# Mutating a minibinder against a Corynebacterium YbjN domain-containing protein

The target, a YbjN domain-containing protein from Corynebacterium: MAWFFNKKERPTAGPQLYPVTCEAVVSAIRAKGGDVHIDDAGFATTDVDGISVIIADSDNCVMLSVLTTADARIDDSPCDADRWVTAFNVNCIGPVMFTTTQPIDGHNATIVHADYRILGSPFALTEEQLTAEVVFGVNAVTEAIRGYIEGFDVGQSPWD

The starting binder, 63 residues long: MSEPLRLAEEVERMLDEGVDPNEVYSRAVSLLMDFLRAELDDDDGKEAIRRLKLVIFRAAREL

Folding the sequences together gives this model.
Amino acid sequence: MAWFFNKKERPTAGPQLYPVTCEAVVSAIRAKGGDVHIDDAGFATTDVDGISVIIADSDNCVMLSVLTTADARIDDSPCDADRWVTAFNVNCIGPVMFTTTQPIDGHNATIVHADYRILGSPFALTEEQLTAEVVFGVNAVTEAIRGYIEGFDVGQSPWD
Amino acid sequence: MSEPLRLAEEVERMLDEGVDPNEVYSRAVSLLMDFLRAELDDDDGKEAIRRLKLVIFRAAREL
Repeated sequence: MAWFFNKKERPTAGPQLYPVTCEAVVSAIRAKGGDVHIDDAGFATTDVDGISVIIADSDNCVMLSVLTTADARIDDSPCDADRWVTAFNVNCIGPVMFTTTQPIDGHNATIVHADYRILGSPFALTEEQLTAEVVFGVNAVTEAIRGYIEGFDVGQSPWD
Repeated sequence: MSEPLRLAEEVERMLDEGVDPNEVYSRAVSLLMDFLRAELDDDDGKEAIRRLKLVIFRAAREL
């Protein structure tokens, strides 16, 4: 029952719509002057001021992901990293931040992540809308991780 | 090929070959921490770090 009430008088050709795919996201990044490396497994990365942004298909989404180590100089205070990402998620619309932790011989291996999902199938966007989503998403994940890196060392809140 | 890049490629191969993602994750994070502490700034070191971050991303989704 989608919009059949409009079928009687269809407008002339509207703007071209593009499926949201990893390839389309990579193309949008390259159009903005970004350099994208694609590995043999089909994962893509782009560098933004020393921060590697991963671009990957994830079911019905294209995922933009950045990650960094928690401070490993201590016997890892996952409470501090967990508190940081919780405060971020409560006070920011996105991206989503989280930690993953596995024990390594005598220490915890904790990674801080920031993920932004661009909804894919069945969505389609104009070229301009896709580019705006990509620019927003890349900035969102890089700013989130940069905020963690800079704020963690000085105890700064993620929303300062 | 430098030692950091060789080690990163070995962990990448472990994941590709279906080694337990928990083992791959732990190994990749251990190497990443070592390479960051060593402040590797040459092209091979930067590439090794990039590859390890991608391995961690992939493995973390299977934990």

The site lay mostly across the target's β-strands, against which the binder set its second and third helices. From helix 2, Y25, S26, V29 and L32 reached a region formed by target T69, T100, Q102, I104, A109 and I111. From helix 3, K53, L54, I56, F57 and R58 covered a largely hydrophobic surface that included target F43, I54, A56, M63 and L67. Polar contacts flanked this surface, with binder R50 meeting target H37 and T45, and binder R61 meeting target D115.

Every structure and effect here was computed rather than measured, each outcome resting on an assessment of the predicted interface. Each variant was made from the best design up to that point, called the parent, and compared with it.

## R61E

Introduced into this binder, R61E was predicted to be a large setback for binding. In the parent, R61 on helix 3 formed a salt bridge with target D115. With glutamate there, the binder could not be placed reliably on the target, so there were no new contacts to examine. A reasonable inference is that reversing the charge turned an attraction into a repulsion between carboxylates. The starting design remained the parent.

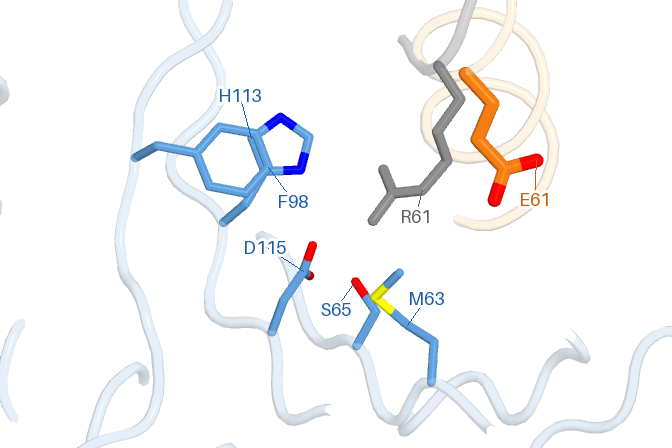
R61E laid onto the parent's pose near target M63, S65, F98, H113 and D115, with the old side chain gray, the new one orange and target residues blue. Only one of the repeated predictions is pictured each time, with dashes for its possible hydrogen bonds; the description keeps to bonds found in a majority of the models.

## K53Q

As far as predicted binding went, K53Q was beneficial. The lysine on helix 3 had rested against target L67. Glutamine preserved that contact and added a hydrogen bond to the L67 backbone, while elsewhere binder R37 gained a salt bridge with target D71. Even a hydrophobic residue offers polar backbone groups, and a neutral amide can probably use them at a lower cost in lost hydration than a charged amine. K53Q was carried forward.

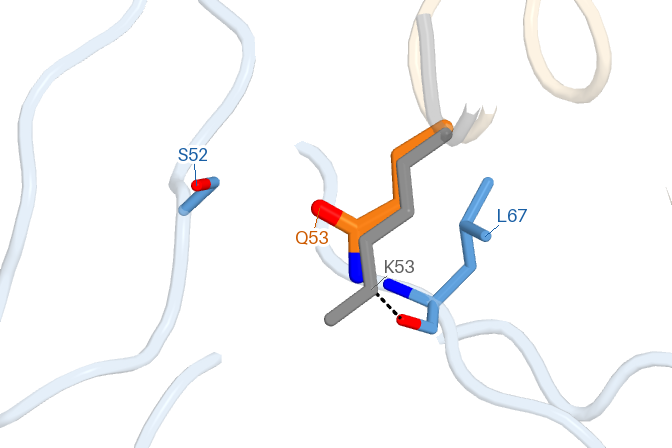
K53Q on the binder, beside target S52 and L67.

## E47P

The computed result for E47P was weaker binding to the target. Neither glutamate nor proline at this helix 3 position made lasting contact with the target, yet binder Q53 lost its hydrogen bond to the backbone of target L67. Proline lacks a backbone amide hydrogen and restricts the local conformation, so it may have shifted the helix enough to disturb a contact farther along. The parent kept E47.

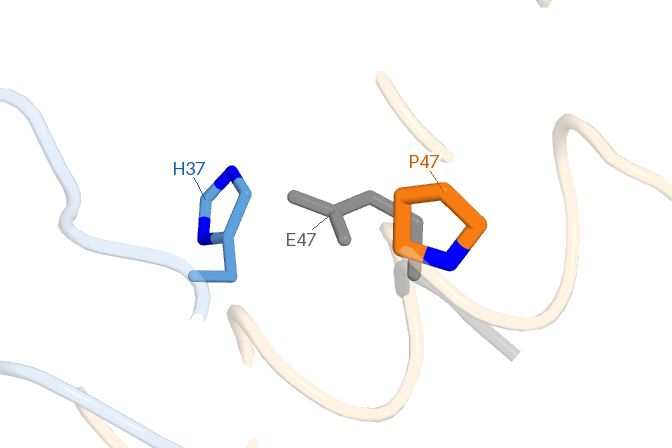
E47P on the binder, shown with target H37.

## R50F

In the prediction, R50F seemed to hurt binding badly. R50, on helix 3, had both lain against target H37 and T45 and hydrogen-bonded to them. The variant yielded no trustworthy arrangement of the complex. Phenylalanine supplies bulk but lacks arginine's hydrogen-bond donors and flexibility, which suggests that filling space was insufficient at this polar patch. The mutation was dropped.

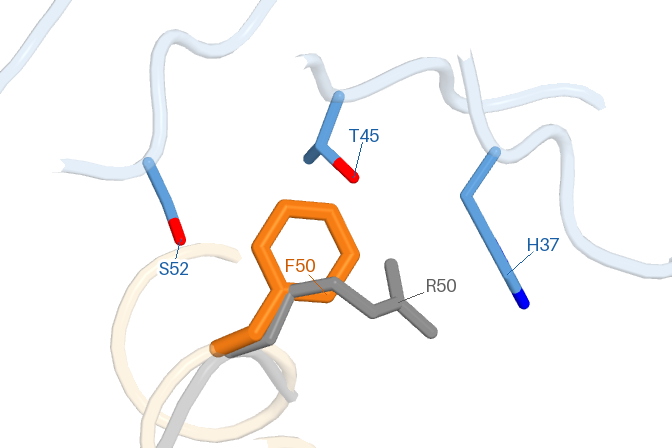
R50F laid onto the parent's pose, with target H37, T45 and S52.

## V29M

Placed in helix 2, V29M was a major setback for modelled binding. The parent's valine nestled against target A109 and I111, whereas with methionine the binder's position became uncertain. Both side chains are hydrophobic, so shape is the likelier explanation. A longer chain may not have fitted where the helix approached the target so closely. V29 stayed.

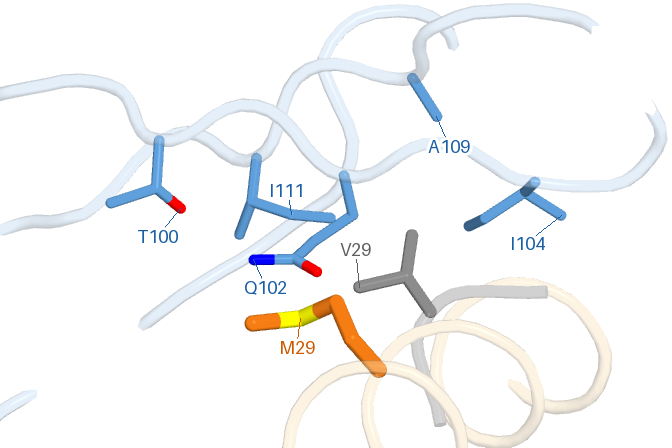
V29M on the binder, among target T100, Q102, I104, A109 and I111.

## F57L

For binding to the target, F57L was predicted to be highly detrimental. The ring of F57, on helix 3, spanned target I54, A56, M63 and S65. With leucine, no dependable binding mode emerged. This substitution can look conservative, but leucine is smaller and has no flat aromatic face, so it probably could not cover the same stretch of strands. The parent retained F57.

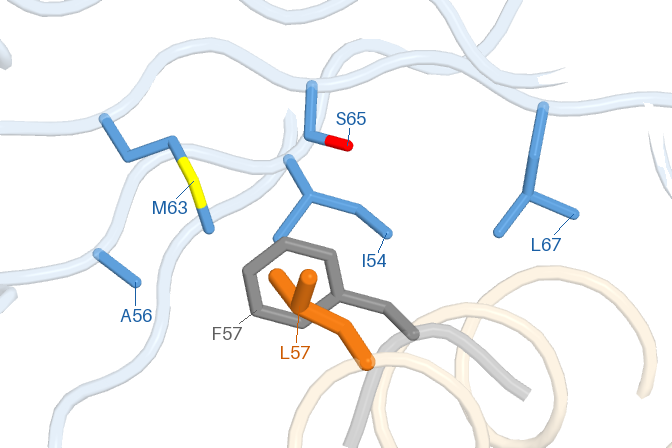
F57L on the binder, facing target I54, A56, M63, S65 and L67.

## R50G

Computation gave R50G much weaker binding to the target. Glycine removed the side chain that had engaged target H37 and T45, and the complex could no longer be modelled with confidence. Glycine can also destabilize a helix. However, bulky phenylalanine had fared poorly here too, so the simplest shared explanation is the loss of arginine's polar interactions. R50 was kept.

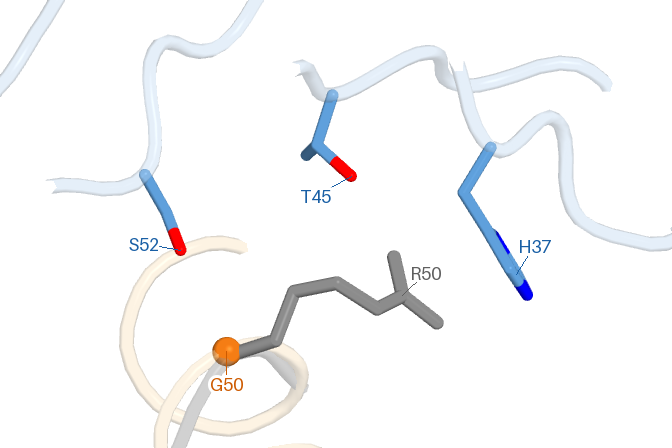
R50G overlaid on the parent's pose, near target H37, T45 and S52.

## Q53I

As modelled, Q53I appeared to hurt binding severely. The parent's glutamine touched target L67 and hydrogen-bonded to its backbone, while the isoleucine variant had no convincing placement. Isoleucine's side chain cannot make that bond, but the original lysine had not made it either. Branching close to the backbone, or a wholly nonpolar group beside polar target atoms, may therefore have added a penalty. Q53 remained.

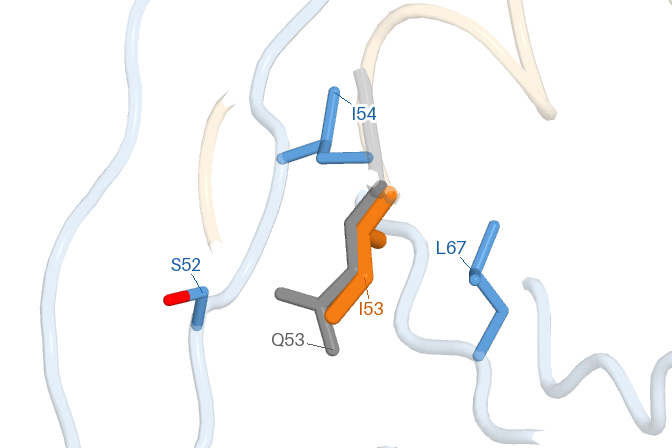
Q53I laid onto the parent's pose, with target S52, I54 and L67.

## M33I

Introduced into helix 2, M33I was a large improvement for predicted binding. Methionine had contacted target T69, and isoleucine reached both T69 and D71. Its neighbours changed too. Binder L36 and R37 came against target A72, and R37 exchanged its salt bridge with target D71 for a hydrogen bond to that residue's backbone.

The more compact side chain may have let this end of the helix settle against the helical target segment containing D71 and A72. A mutation's effect can thus extend beyond its own contacts, and losing a salt bridge need not be costly overall. M33I joined K53Q in the parent.

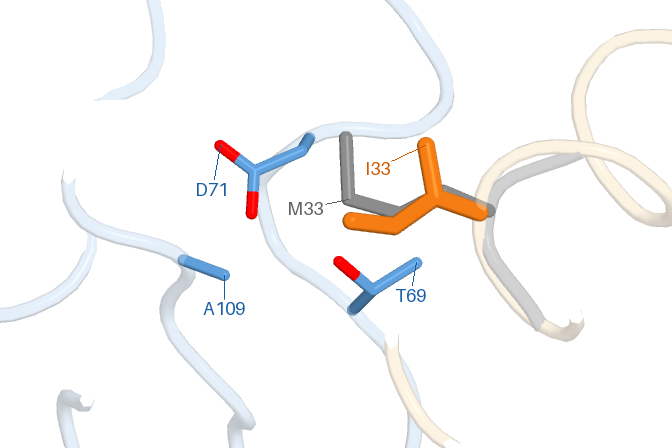
M33I on the binder, near target T69, D71 and A109.

## Y25L

In terms of expected binding, Y25L was beneficial. The tyrosine on helix 2 had hydrogen-bonded to target T100 and leaned on Q102. Leucine kept only the Q102 contact. Binder V29 also came to touch Q102, while binder S26 lost its packing against target I104. These exchanges do not clearly explain the gain, though leucine's smaller size and preference for helices may have helped. Y25L was carried forward with M33I and K53Q.

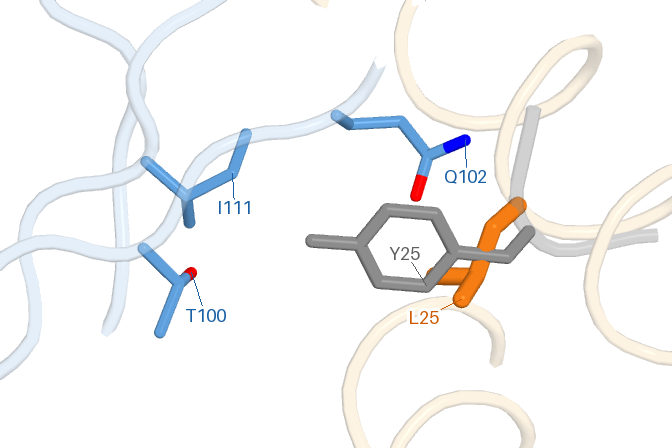
Y25L on the binder, beside target T100, Q102 and I111.

## R61Q

The calculation for R61Q showed essentially unaltered binding. In this parent, R61 hydrogen-bonded to the backbone of target D57 and no longer paired with target D115. Glutamine made no persistent contact, so the backbone bond was apparently dispensable. Set beside R61E, this suggests that adding a negative charge mattered more than losing arginine, although the two variants had different parents. R61 was retained.

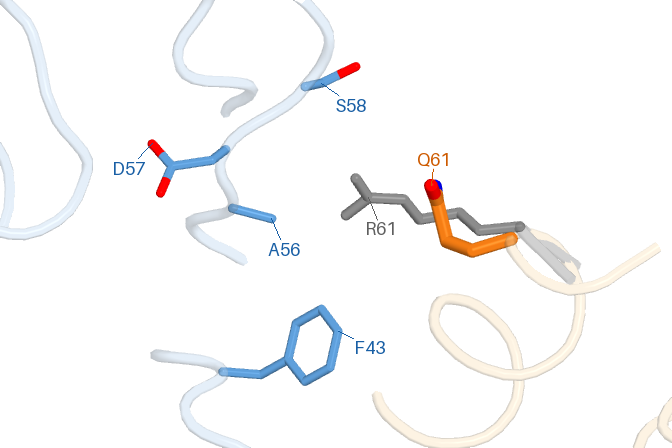
R61Q on the binder, shown with target F43, A56, D57 and S58.

## E39Q

In the model, E39Q seemed neutral for binding. This position lay in a binder loop, and neither glutamate nor glutamine engaged the target steadily. Removing the charge presumably mattered little because it had no regular partner across the interface. The parent was unchanged.

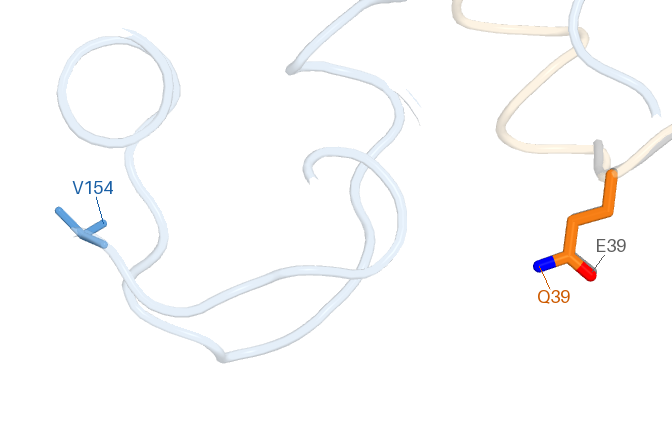
E39Q on the binder, shown with target V154.

## Q53W

Put into this binder, Q53W was a large predicted setback for binding. Tryptophan spread over target L67, T68, T69 and I111, but gave up glutamine's hydrogen bond to the L67 backbone. Binder L32 and I33 also lost contact with target T69, and binder R50 with target S52. The large ring probably made room for itself at its neighbours' expense, so broader contact at one position came with a poorer fit overall. Glutamine was kept.

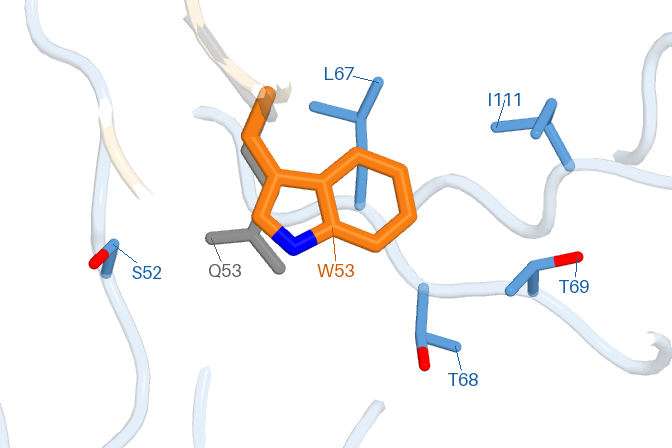
Q53W on the binder, among target S52, L67, T68, T69 and I111.

## I56M

As far as computed binding went, I56M was neutral. Isoleucine on helix 3 touched target L67, and methionine extended to target I111 as well. Target Q102 gained hydrogen bonds with binder S26 and the backbone of binder N22. Binder L54 met target T45, and binder E12 was no longer close to the similarly charged target D39. These changes look favorable, and the contacts do not explain why no gain followed. The parent kept I56.

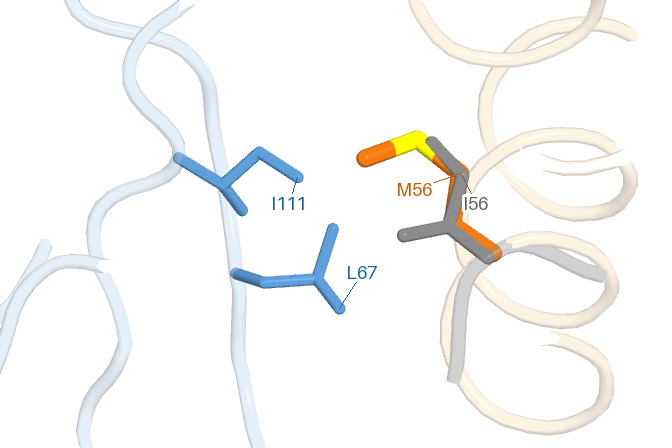
I56M on the binder, beside target L67 and I111.

## S26I

Far weaker binding was computed for S26I. The serine on helix 2 only grazed target Q102, P103 and I104, yet replacing it left the binder without a reliable position on the target. Light contact does not necessarily mean spare room, and the bulkier, branched isoleucine may have crowded this stretch of strand. S26 stayed.

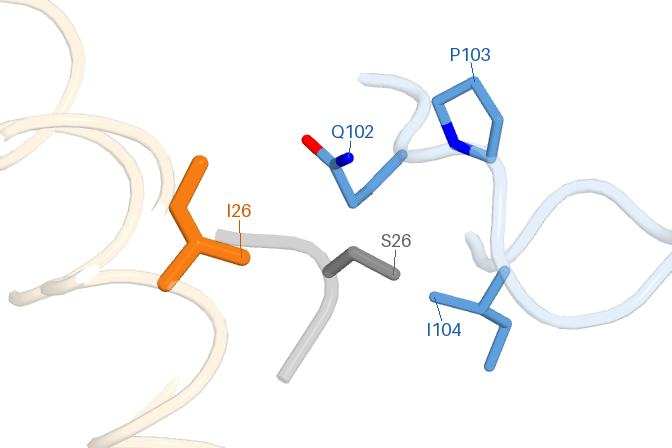
S26I overlaid on the parent's pose, near target Q102, P103 and I104.

## L36E

Judging by the prediction, L36E seemed to help binding. Leucine on helix 2 had rested against target A72. Glutamate instead lay along target T68 and hydrogen-bonded to T68 and T69, including the T69 backbone, while binder R37 lost a contact with target I74. Threonine hydroxyls and backbone amides can donate hydrogen bonds to a carboxylate, which plausibly made glutamate the better match. L36E was carried forward.

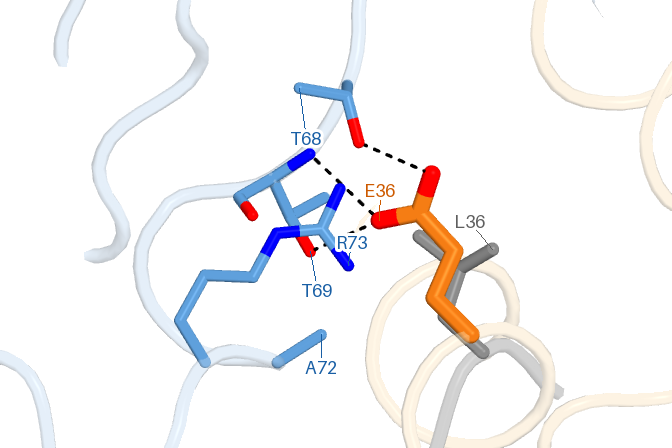
L36E on the binder, near target T68, T69, A72 and R73.

## The design with Y25L, M33I, L36E and K53Q

The best design overall combined these four mutations. Its interface was modelled with confidence, and its predicted binding was far better than that of the starting binder.

The final sequence: MSEPLRLAEEVERMLDEGVDPNEVLSRAVSLLIDFERAELDDDDGKEAIRRLQLVIFRAAREL

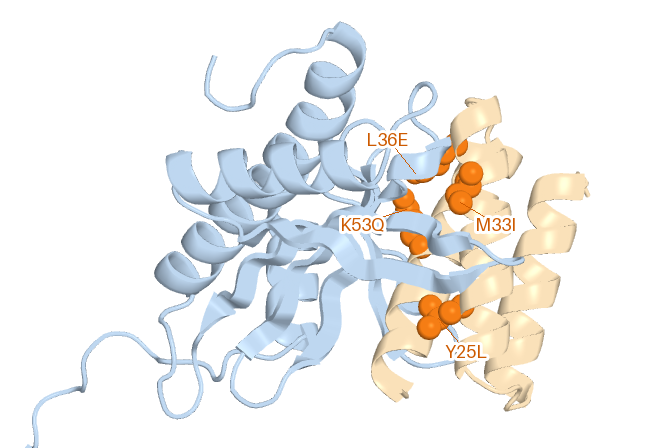
The whole final complex, with the target pale blue, the binder pale orange and the side chains that differ from the start as orange spheres.

## What this target wants from a binder

On helix 3, the predictions favored a hydrophobic center with well-placed polar groups beside it. Aromatic F57 covered the patch around target I54 and M63, supported by binder L54 and I56, and position 56 also accepted methionine. Arginine was preferred at position 50, facing target H37 and T45. At position 53, glutamine reached the target L67 backbone and outperformed lysine, isoleucine and tryptophan.

On helix 2, the predictions favored small side chains, S26 and V29, facing the target region from Q102 to I111, with leucine over tyrosine at position 25. Farther along, isoleucine at 33 suited target T69 and D71, and glutamate at 36 suited the hydrogen-bond donors of target T68 and T69.

The predictions argued against added bulk at binder positions 26 and 29, leucine in place of the ring at 57, loss of the polar side chains at 50 and 53, and proline at 47. Position 61 tolerated neutral glutamine, but a negative charge there, near target D115, was strongly disfavored.